Engineer: How does a nanobody grip a site rich in glycine, alanine and acidic residues, with few large hydrophobic side chains to hold? The target is a SnoaL-like domain-containing protein.

Target sequence: MDPTRAAVEAHWRTSESGDSEAEHAIYSDDAILDYPQSGERFRGRTTIAAQRGGHPAERDFTVLRIVGSGNLWVSECIITYDGVPTYSVSVMEFAQEKVVHETQYFATTFGAPAWRIAIAEPMPGRRIEKA

Starting nanobody: EVQLVESGGGVVQPGGSLRLSCAASGFTSSIDEMYWYRQAAGIERELIATIFSSGTTFYVDSVKGRFTISRDNSENTMYLQMNSLRAEDTGLYYCARKESRRNGPLYWGQGTLVTVSS

Structure prediction before any mutation:
Amino acid sequence: MDPTRAAVEAHWRTSESGDSEAEHAIYSDDAILDYPQSGERFRGRTTIAAQRGGHPAERDFTVLRIVGSGNLWVSECIITYDGVPTYSVSVMEFAQEKVVHETQYFATTFGAPAWRIAIAEPMPGRRIEKA
Amino acid sequence: EVQLVESGGGVVQPGGSLRLSCAASGFTSSIDEMYWYRQAAGIERELIATIFSSGTTFYVDSVKGRFTISRDNSENTMYLQMNSLRAEDTGLYYCARKESRRNGPLYWGQGTLVTVSS
């Protein structure tokens, strides 16, 4: 297994177990985490760990897919916040075997709009949720 | 049942010092990462300091160098030493901790009021 992939898998495993220091070991000291949807930037591993650890909600993590090579890796997850599902995408950029920049997107679920329902088919094992 | 009780708040002049305490009881998990938050009138609570399991600490810029978070595991108590207090530090101070898992919900104390007189 690619050692970078193993590091990304360990990050998500330790996020789910709640081991904050192991979860954040993937980051360089000066790593940057961006949340483009809010415009927030968190600079430094300690700041990233603090804002995640201080989150008031109960969280659970389900990894859907990890893809990447070299220094660019993307993880797709479902993160629940107090049981409410959110889809997230984490884009991790590596240097010297550590994440130096992560960009993370969070998307709430939405219903399928009526104007296109007739041309959609359900994803495998899924049911289309109408708006 | 888990409980967090803050104490040590009071009225102090600018430049003064206060030491806040947070006594924890009833927690069964080994998670001991703990947090201080503060809430000024009309504003949502804000995280100001963290002490991680390792003893590593985090502070927001507005308190860095003035506040020190510490923990006494033998007494199950966390502290916040606040020096060089400013009027903007006035607010209700809460300690917080998780019970079942680090990514579980935060439990809160009732808060202790700090007033820095003008």

Analyst: The structures and binding effects here are a model's informed guesses, not measurements. Numbering is sequential along each chain, with no antibody scheme, and every substitution is in the binder.

Engineer: How does binding shift, if at all, with S54->G and P105->L?

Analyst: It is predicted to shift downward, so the starting design remains the current lead. In CDR2, glycine replaces serine's hydrogen bond to target E21 with one from its backbone. In CDR3, proline rests against target E58, whereas leucine finds no steady partner. Despite new contacts elsewhere, binder N103 and L106 lose hydrogen bonds to target S15 and P56, respectively. Leucine may disturb the loop, but the two substitutions are not separated.

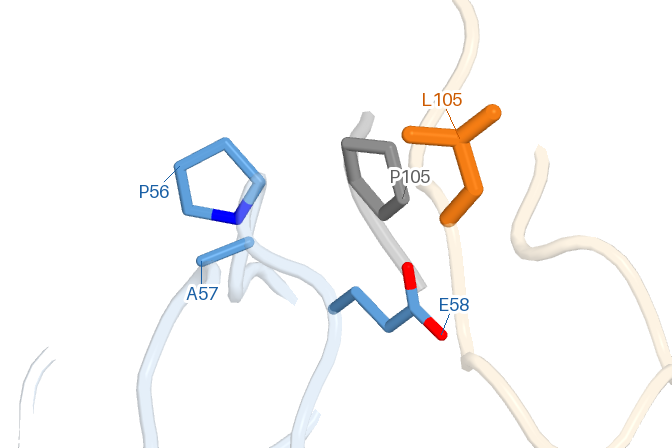
P105->L is shown with the old side chain gray, the new one orange, and target P56, A57 and E58 blue. Here and below, any dashes link polar atoms that lie close in one sampled model; the discussion ignores those that don't recur across predictions.

Engineer: Does S54->D give better affinity than the current lead has?

Analyst: No, predicted affinity is about equal, and serine stays. Aspartate gives up the hydrogen bond to target E21, which suggests that bond contributes little in this design.

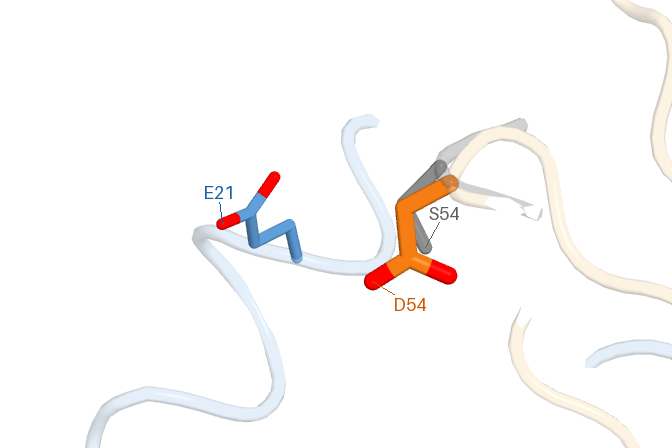
S54->D is shown with target E21.

Engineer: Is K98->R with P105->G expected to enhance or reduce affinity?

Analyst: It is expected to enhance it, and both enter the current lead. In CDR3, lysine hydrogen-bonds to the backbone of target H55, while arginine reaches that of G53 and A57 too. Its several donors suit exposed carbonyls, although it remains near the positive target R59. Glycine trades proline's packing for light contact with target P56 through E58, and binder E33 gains a hydrogen bond to target S20. Either substitution could account for the gain.

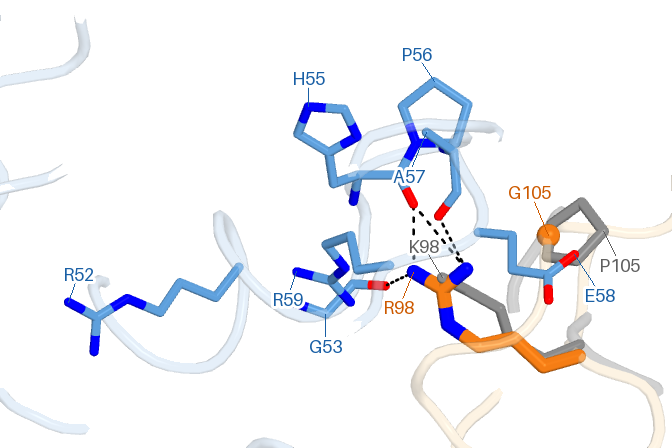
K98->R and P105->G are shown with target G53 and H55 through R59.

Engineer: Could F52->M with R98->S boost binding?

Analyst: No, modelled binding falls sharply, and the pair is dropped. In the lead, the CDR2 ring of F52 lies against target T46, A49 and A50. Methionine lacks that flat face, and serine is too short to span arginine's backbone partners. Both losses are plausible causes, but the variant has no reliable pose.

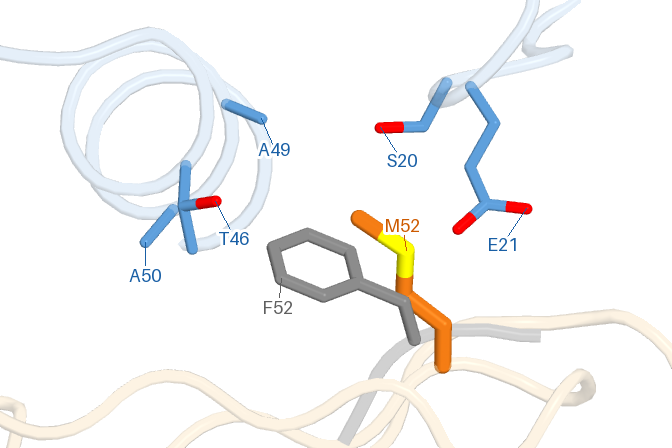
F52->M is overlaid on the earlier pose beside target T46, A49 and A50.

Engineer: Which way, if any, does binding move with E99->P and S100->H?

Analyst: Upward in the prediction, so both are carried forward. CDR3 position 99 has no steady target contact before or after, and histidine only brushes target D19, where serine had no steady partner. These contacts do not explain the gain. Proline might stiffen the loop, or removing glutamate might help near an acidic surface.

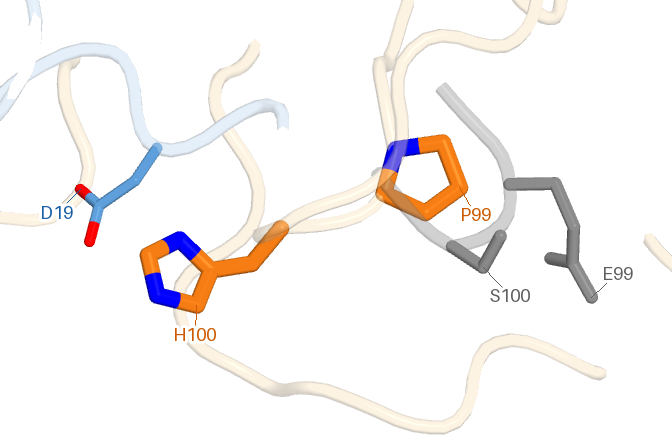
E99->P and S100->H are shown with target D19, the old binder overlaid on the new pose.

Engineer: Does F58->S with R102->S improve on the current lead's affinity?

Analyst: No, computed affinity is far poorer, and neither is kept. The variant cannot be placed with confidence. In the lead, CDR2 residue F58 covers target T46, T47 and A50, while CDR3 residue R102 just grazes target S17 and G18. Losing the ring's cover over those methyl groups seems the likelier cause, though this step does not isolate it.

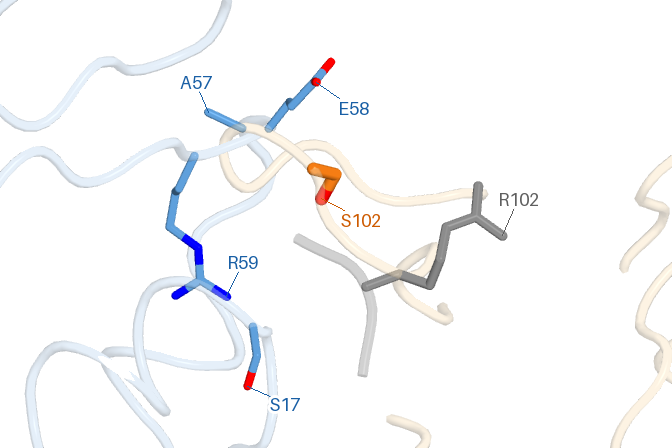
R102->S is overlaid on the earlier pose beside target S17 and A57 through R59.

Engineer: Should we expect F52->E with R101->G to be enhancing or reducing?

Analyst: Strongly reducing, by prediction, so the lead stands. No dependable pose emerges. Glutamate would put a charge against the small helix residues that F52 covers, close to the acidic target E21. Glycine removes the salt bridge between CDR3 residue R101 and target D19. Both make the binder more negative, which may suit this site poorly.

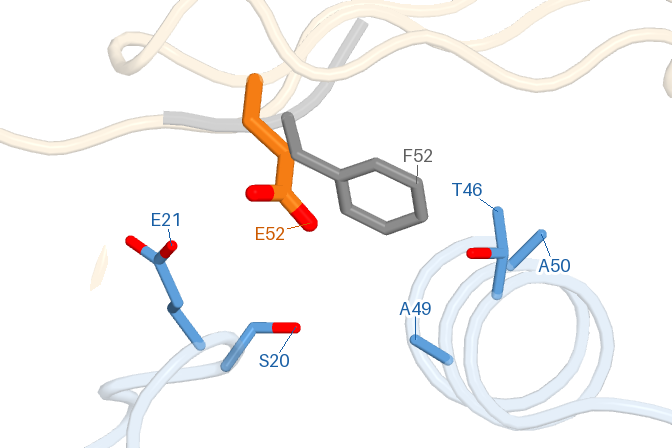
F52->E is overlaid on the earlier pose beside target E21, T46, A49 and A50.

Engineer: Could N103->I with L106->D strengthen binding?

Analyst: No, it is predicted to weaken it greatly, and both are discarded. In the lead, CDR3 residue N103 hydrogen-bonds to the backbone of target S15 and E16, and also to R59. Binder L106 lies against target P56 and shares a backbone hydrogen bond with it. The variant's placement is uncertain, but isoleucine's side chain cannot hydrogen-bond, and aspartate is a poor partner for a proline ring.

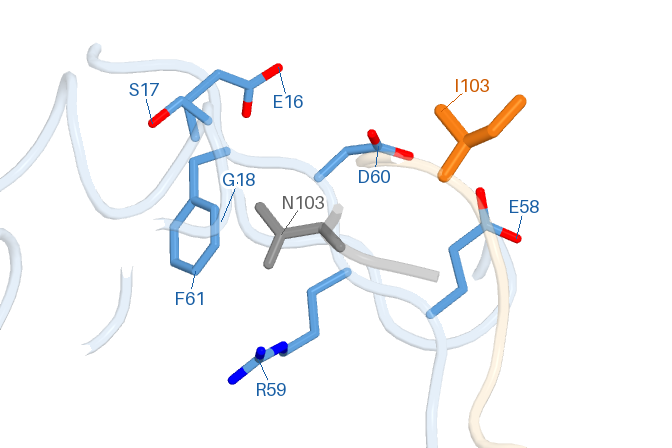
N103->I is overlaid on the earlier pose beside target E16, S17 and R59.

Engineer: How does binding respond to F52->N with N103->S?

Analyst: It shifts far downward in the model, leaving the lead unchanged. There is no trustworthy pose to inspect. Asparagine offers little nonpolar surface to target T46, A49 and A50, and serine may be too short to bridge target S15, E16 and R59. Their separate costs are unknown.

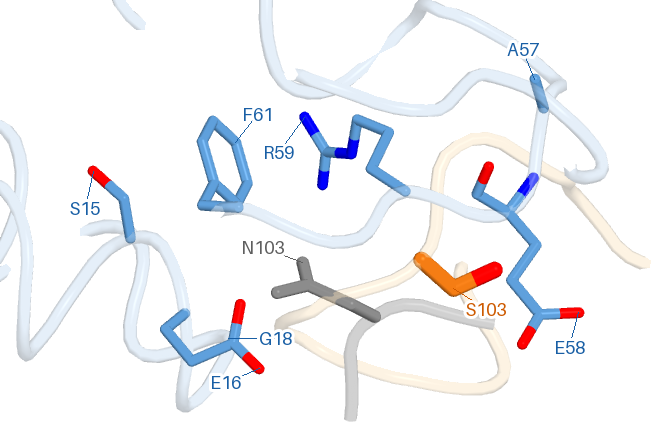
N103->S is overlaid on the earlier pose beside target S15, E16 and R59.

Engineer: Is affinity better with S54->T and L106->I than in the current lead?

Analyst: No, predicted affinity is far poorer, and the pair is set aside. Threonine presses against target E21, which serine only skims in this lead. Isoleucine still contacts target P56 but lacks leucine's backbone hydrogen bond to it. Branching next to the backbone may hinder that pairing, though such modest contact changes hardly explain so large a loss.

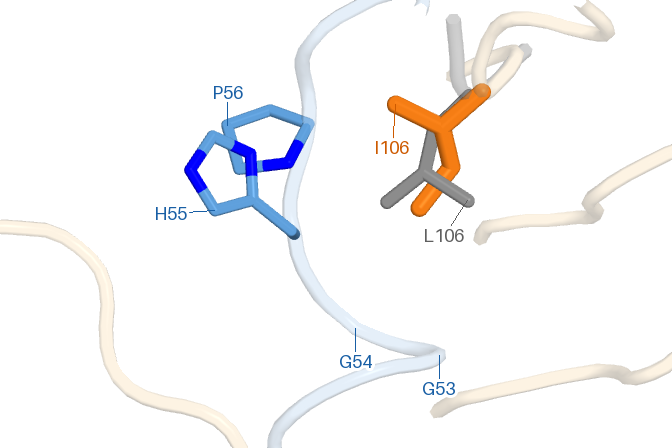
L106->I is shown with target G53 through P56.

Engineer: Is R101->G alone expected to raise or lower affinity?

Analyst: It is expected to do neither, and arginine stays. The salt bridge to target D19 goes, while the backbone hydrogen bond to target G18 survives. The bridge therefore looks dispensable here, which points to F52->E as the main liability when those two substitutions come together.

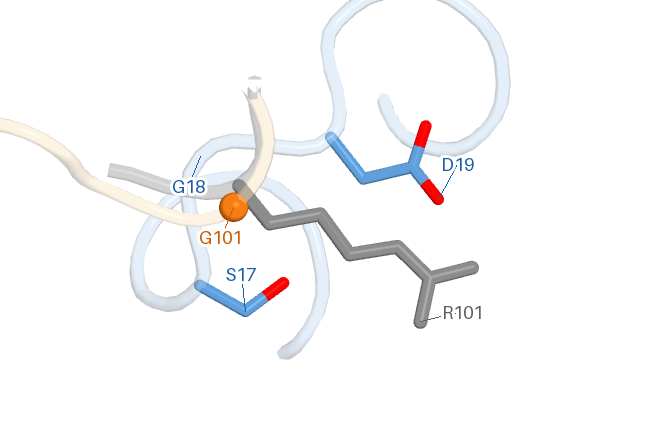
R101->G is shown with target S17, G18 and D19.

Engineer: Could G104->S boost binding?

Analyst: Yes, a boost is predicted, and serine joins the current lead. Both residues make only glancing contact with target A57 and E58, but binder R101 now also packs against target D19. Serine allows fewer backbone conformations than glycine, so the benefit may come indirectly from a steadier CDR3.

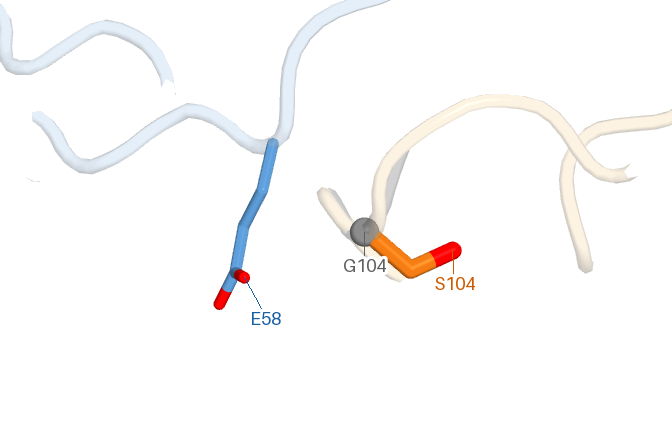
G104->S is shown with target E58.

Engineer: What shift, if any, comes with Y35->Q?

Analyst: A large downward one in computed binding, so tyrosine stays. This CDR1 ring lies over target G53 and G54, and the residue hydrogen-bonds to the G53 backbone. Glutamine scarcely reaches either. Binder R101 also loses its contacts with target G18 and D19, and new packing by binder L47 and L106 evidently does not compensate. Glycines leave the helix backbone exposed, which probably suits a flat ring.

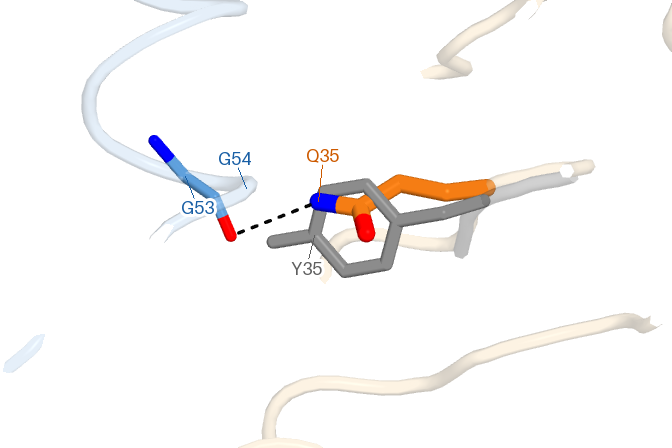
Y35->Q is shown with target G53 and G54.

Engineer: Does T50->R with R101->L give better affinity than the current lead?

Analyst: No, modelled affinity is much poorer, and neither is adopted. The variant has no convincing pose. In the lead, CDR2 residue T50 lightly touches target A50, so a long, charged arginine may crowd the interface. Leucine forfeits the salt bridge to target D19, but glycine's earlier tolerance suggests that loss alone is not the explanation.

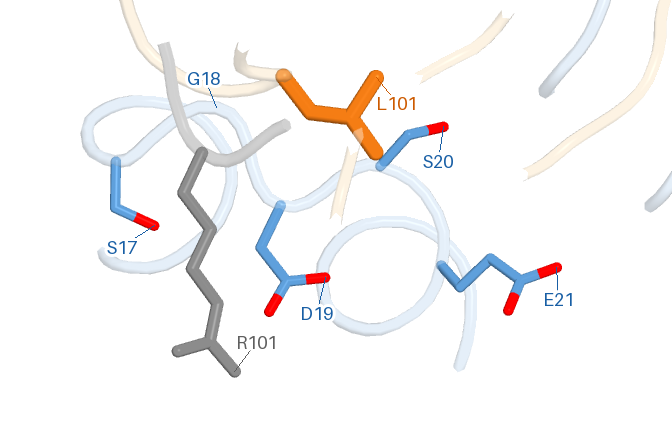
R101->L is overlaid on the earlier pose beside target S17 through E21.

Engineer: Would S54->D together with R101->G be enhancing or reducing?

Analyst: It is expected to be reducing, so the lead holds. Binder S54 now hydrogen-bonds to target E21 through both backbone and side chain, and aspartate replaces that with neighbouring negative charges. Binder F52 loses its E21 contact too. Glycine keeps the bond to target G18 but gives up D19. Each substitution is about neutral in an earlier lead, so small costs may add up, or these contacts may matter more in this one.

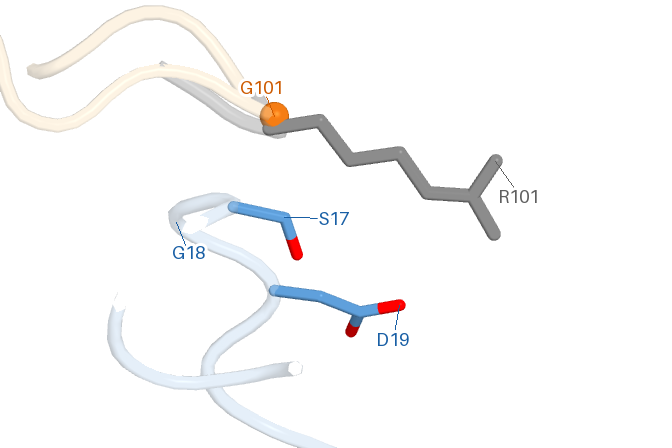
R101->G is shown with target S17, G18 and D19.

Engineer: Could R98->N with G105->N tighten binding?

Analyst: No, predicted binding drops steeply, and both are rejected. With no secure pose, the cause is an inference. Asparagine probably cannot match arginine's reach to target G53, H55 and A57, and at position 105 it may crowd the loop where glycine skirts target P56 through E58.

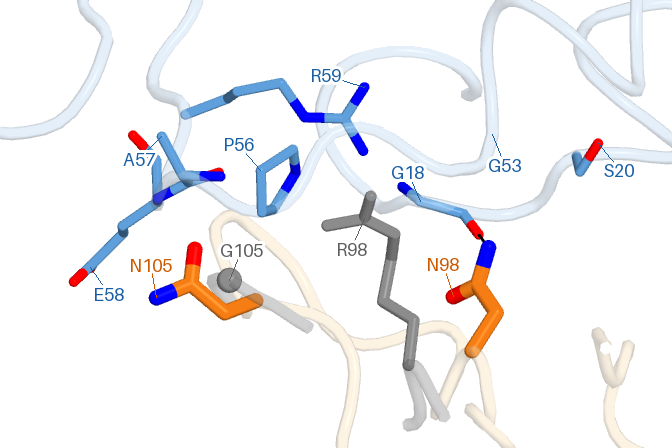
R98->N and G105->N are overlaid on the earlier pose beside target G53 and P56 through R59.

Engineer: Which design comes out best overall?

Analyst: The one carrying K98->R, E99->P, S100->H, G104->S and P105->G. It is predicted to bind far better than the start, with a confidently modelled interface.

Final sequence: EVQLVESGGGVVQPGGSLRLSCAASGFTSSIDEMYWYRQAAGIERELIATIFSSGTTFYVDSVKGRFTISRDNSENTMYLQMNSLRAEDTGLYYCARRPHRRNSGLYWGQGTLVTVSS

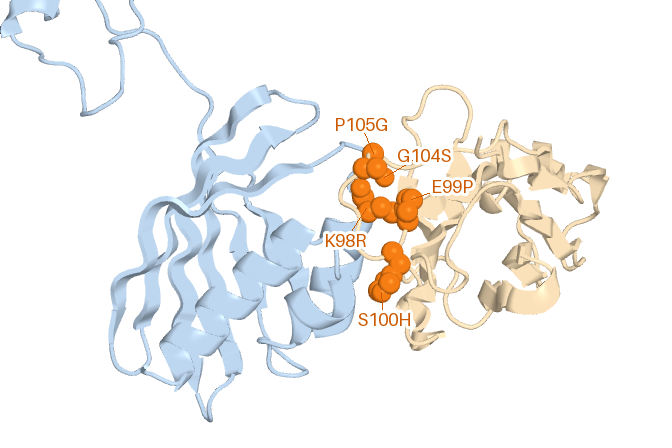
The final complex shows the target in pale blue and the binder in pale orange, with side chains that differ from the start as orange spheres.

Engineer: What does this target want from a binder?

Analyst: The predictions favor aromatic faces over its small helix residues: binder Y35 on target G53 and G54, and binder F52 and F58 across target T46, T47, A49 and A50. They also favor hydrogen bonds to exposed backbone, from binder R98 to target G53, H55 and A57, and from binder N103 to target S15, E16 and R59. Binder L106 supplies nonpolar contact and backbone pairing at target P56. Among these positions, only Y35 is tested alone.

In CDR3, the predictions favor P99 with H100, S104, and G105 alongside R98, possibly for loop shape, while the R101 side chain appears more negotiable. They argue against replacing the rings with small or polar residues, shortening the donors at 98 and 103, adding bulk at binder position 50, or combining changes that make the binder more negative near target D19 and E21. Even the conservative pair S54->T and L106->I carries a large predicted cost.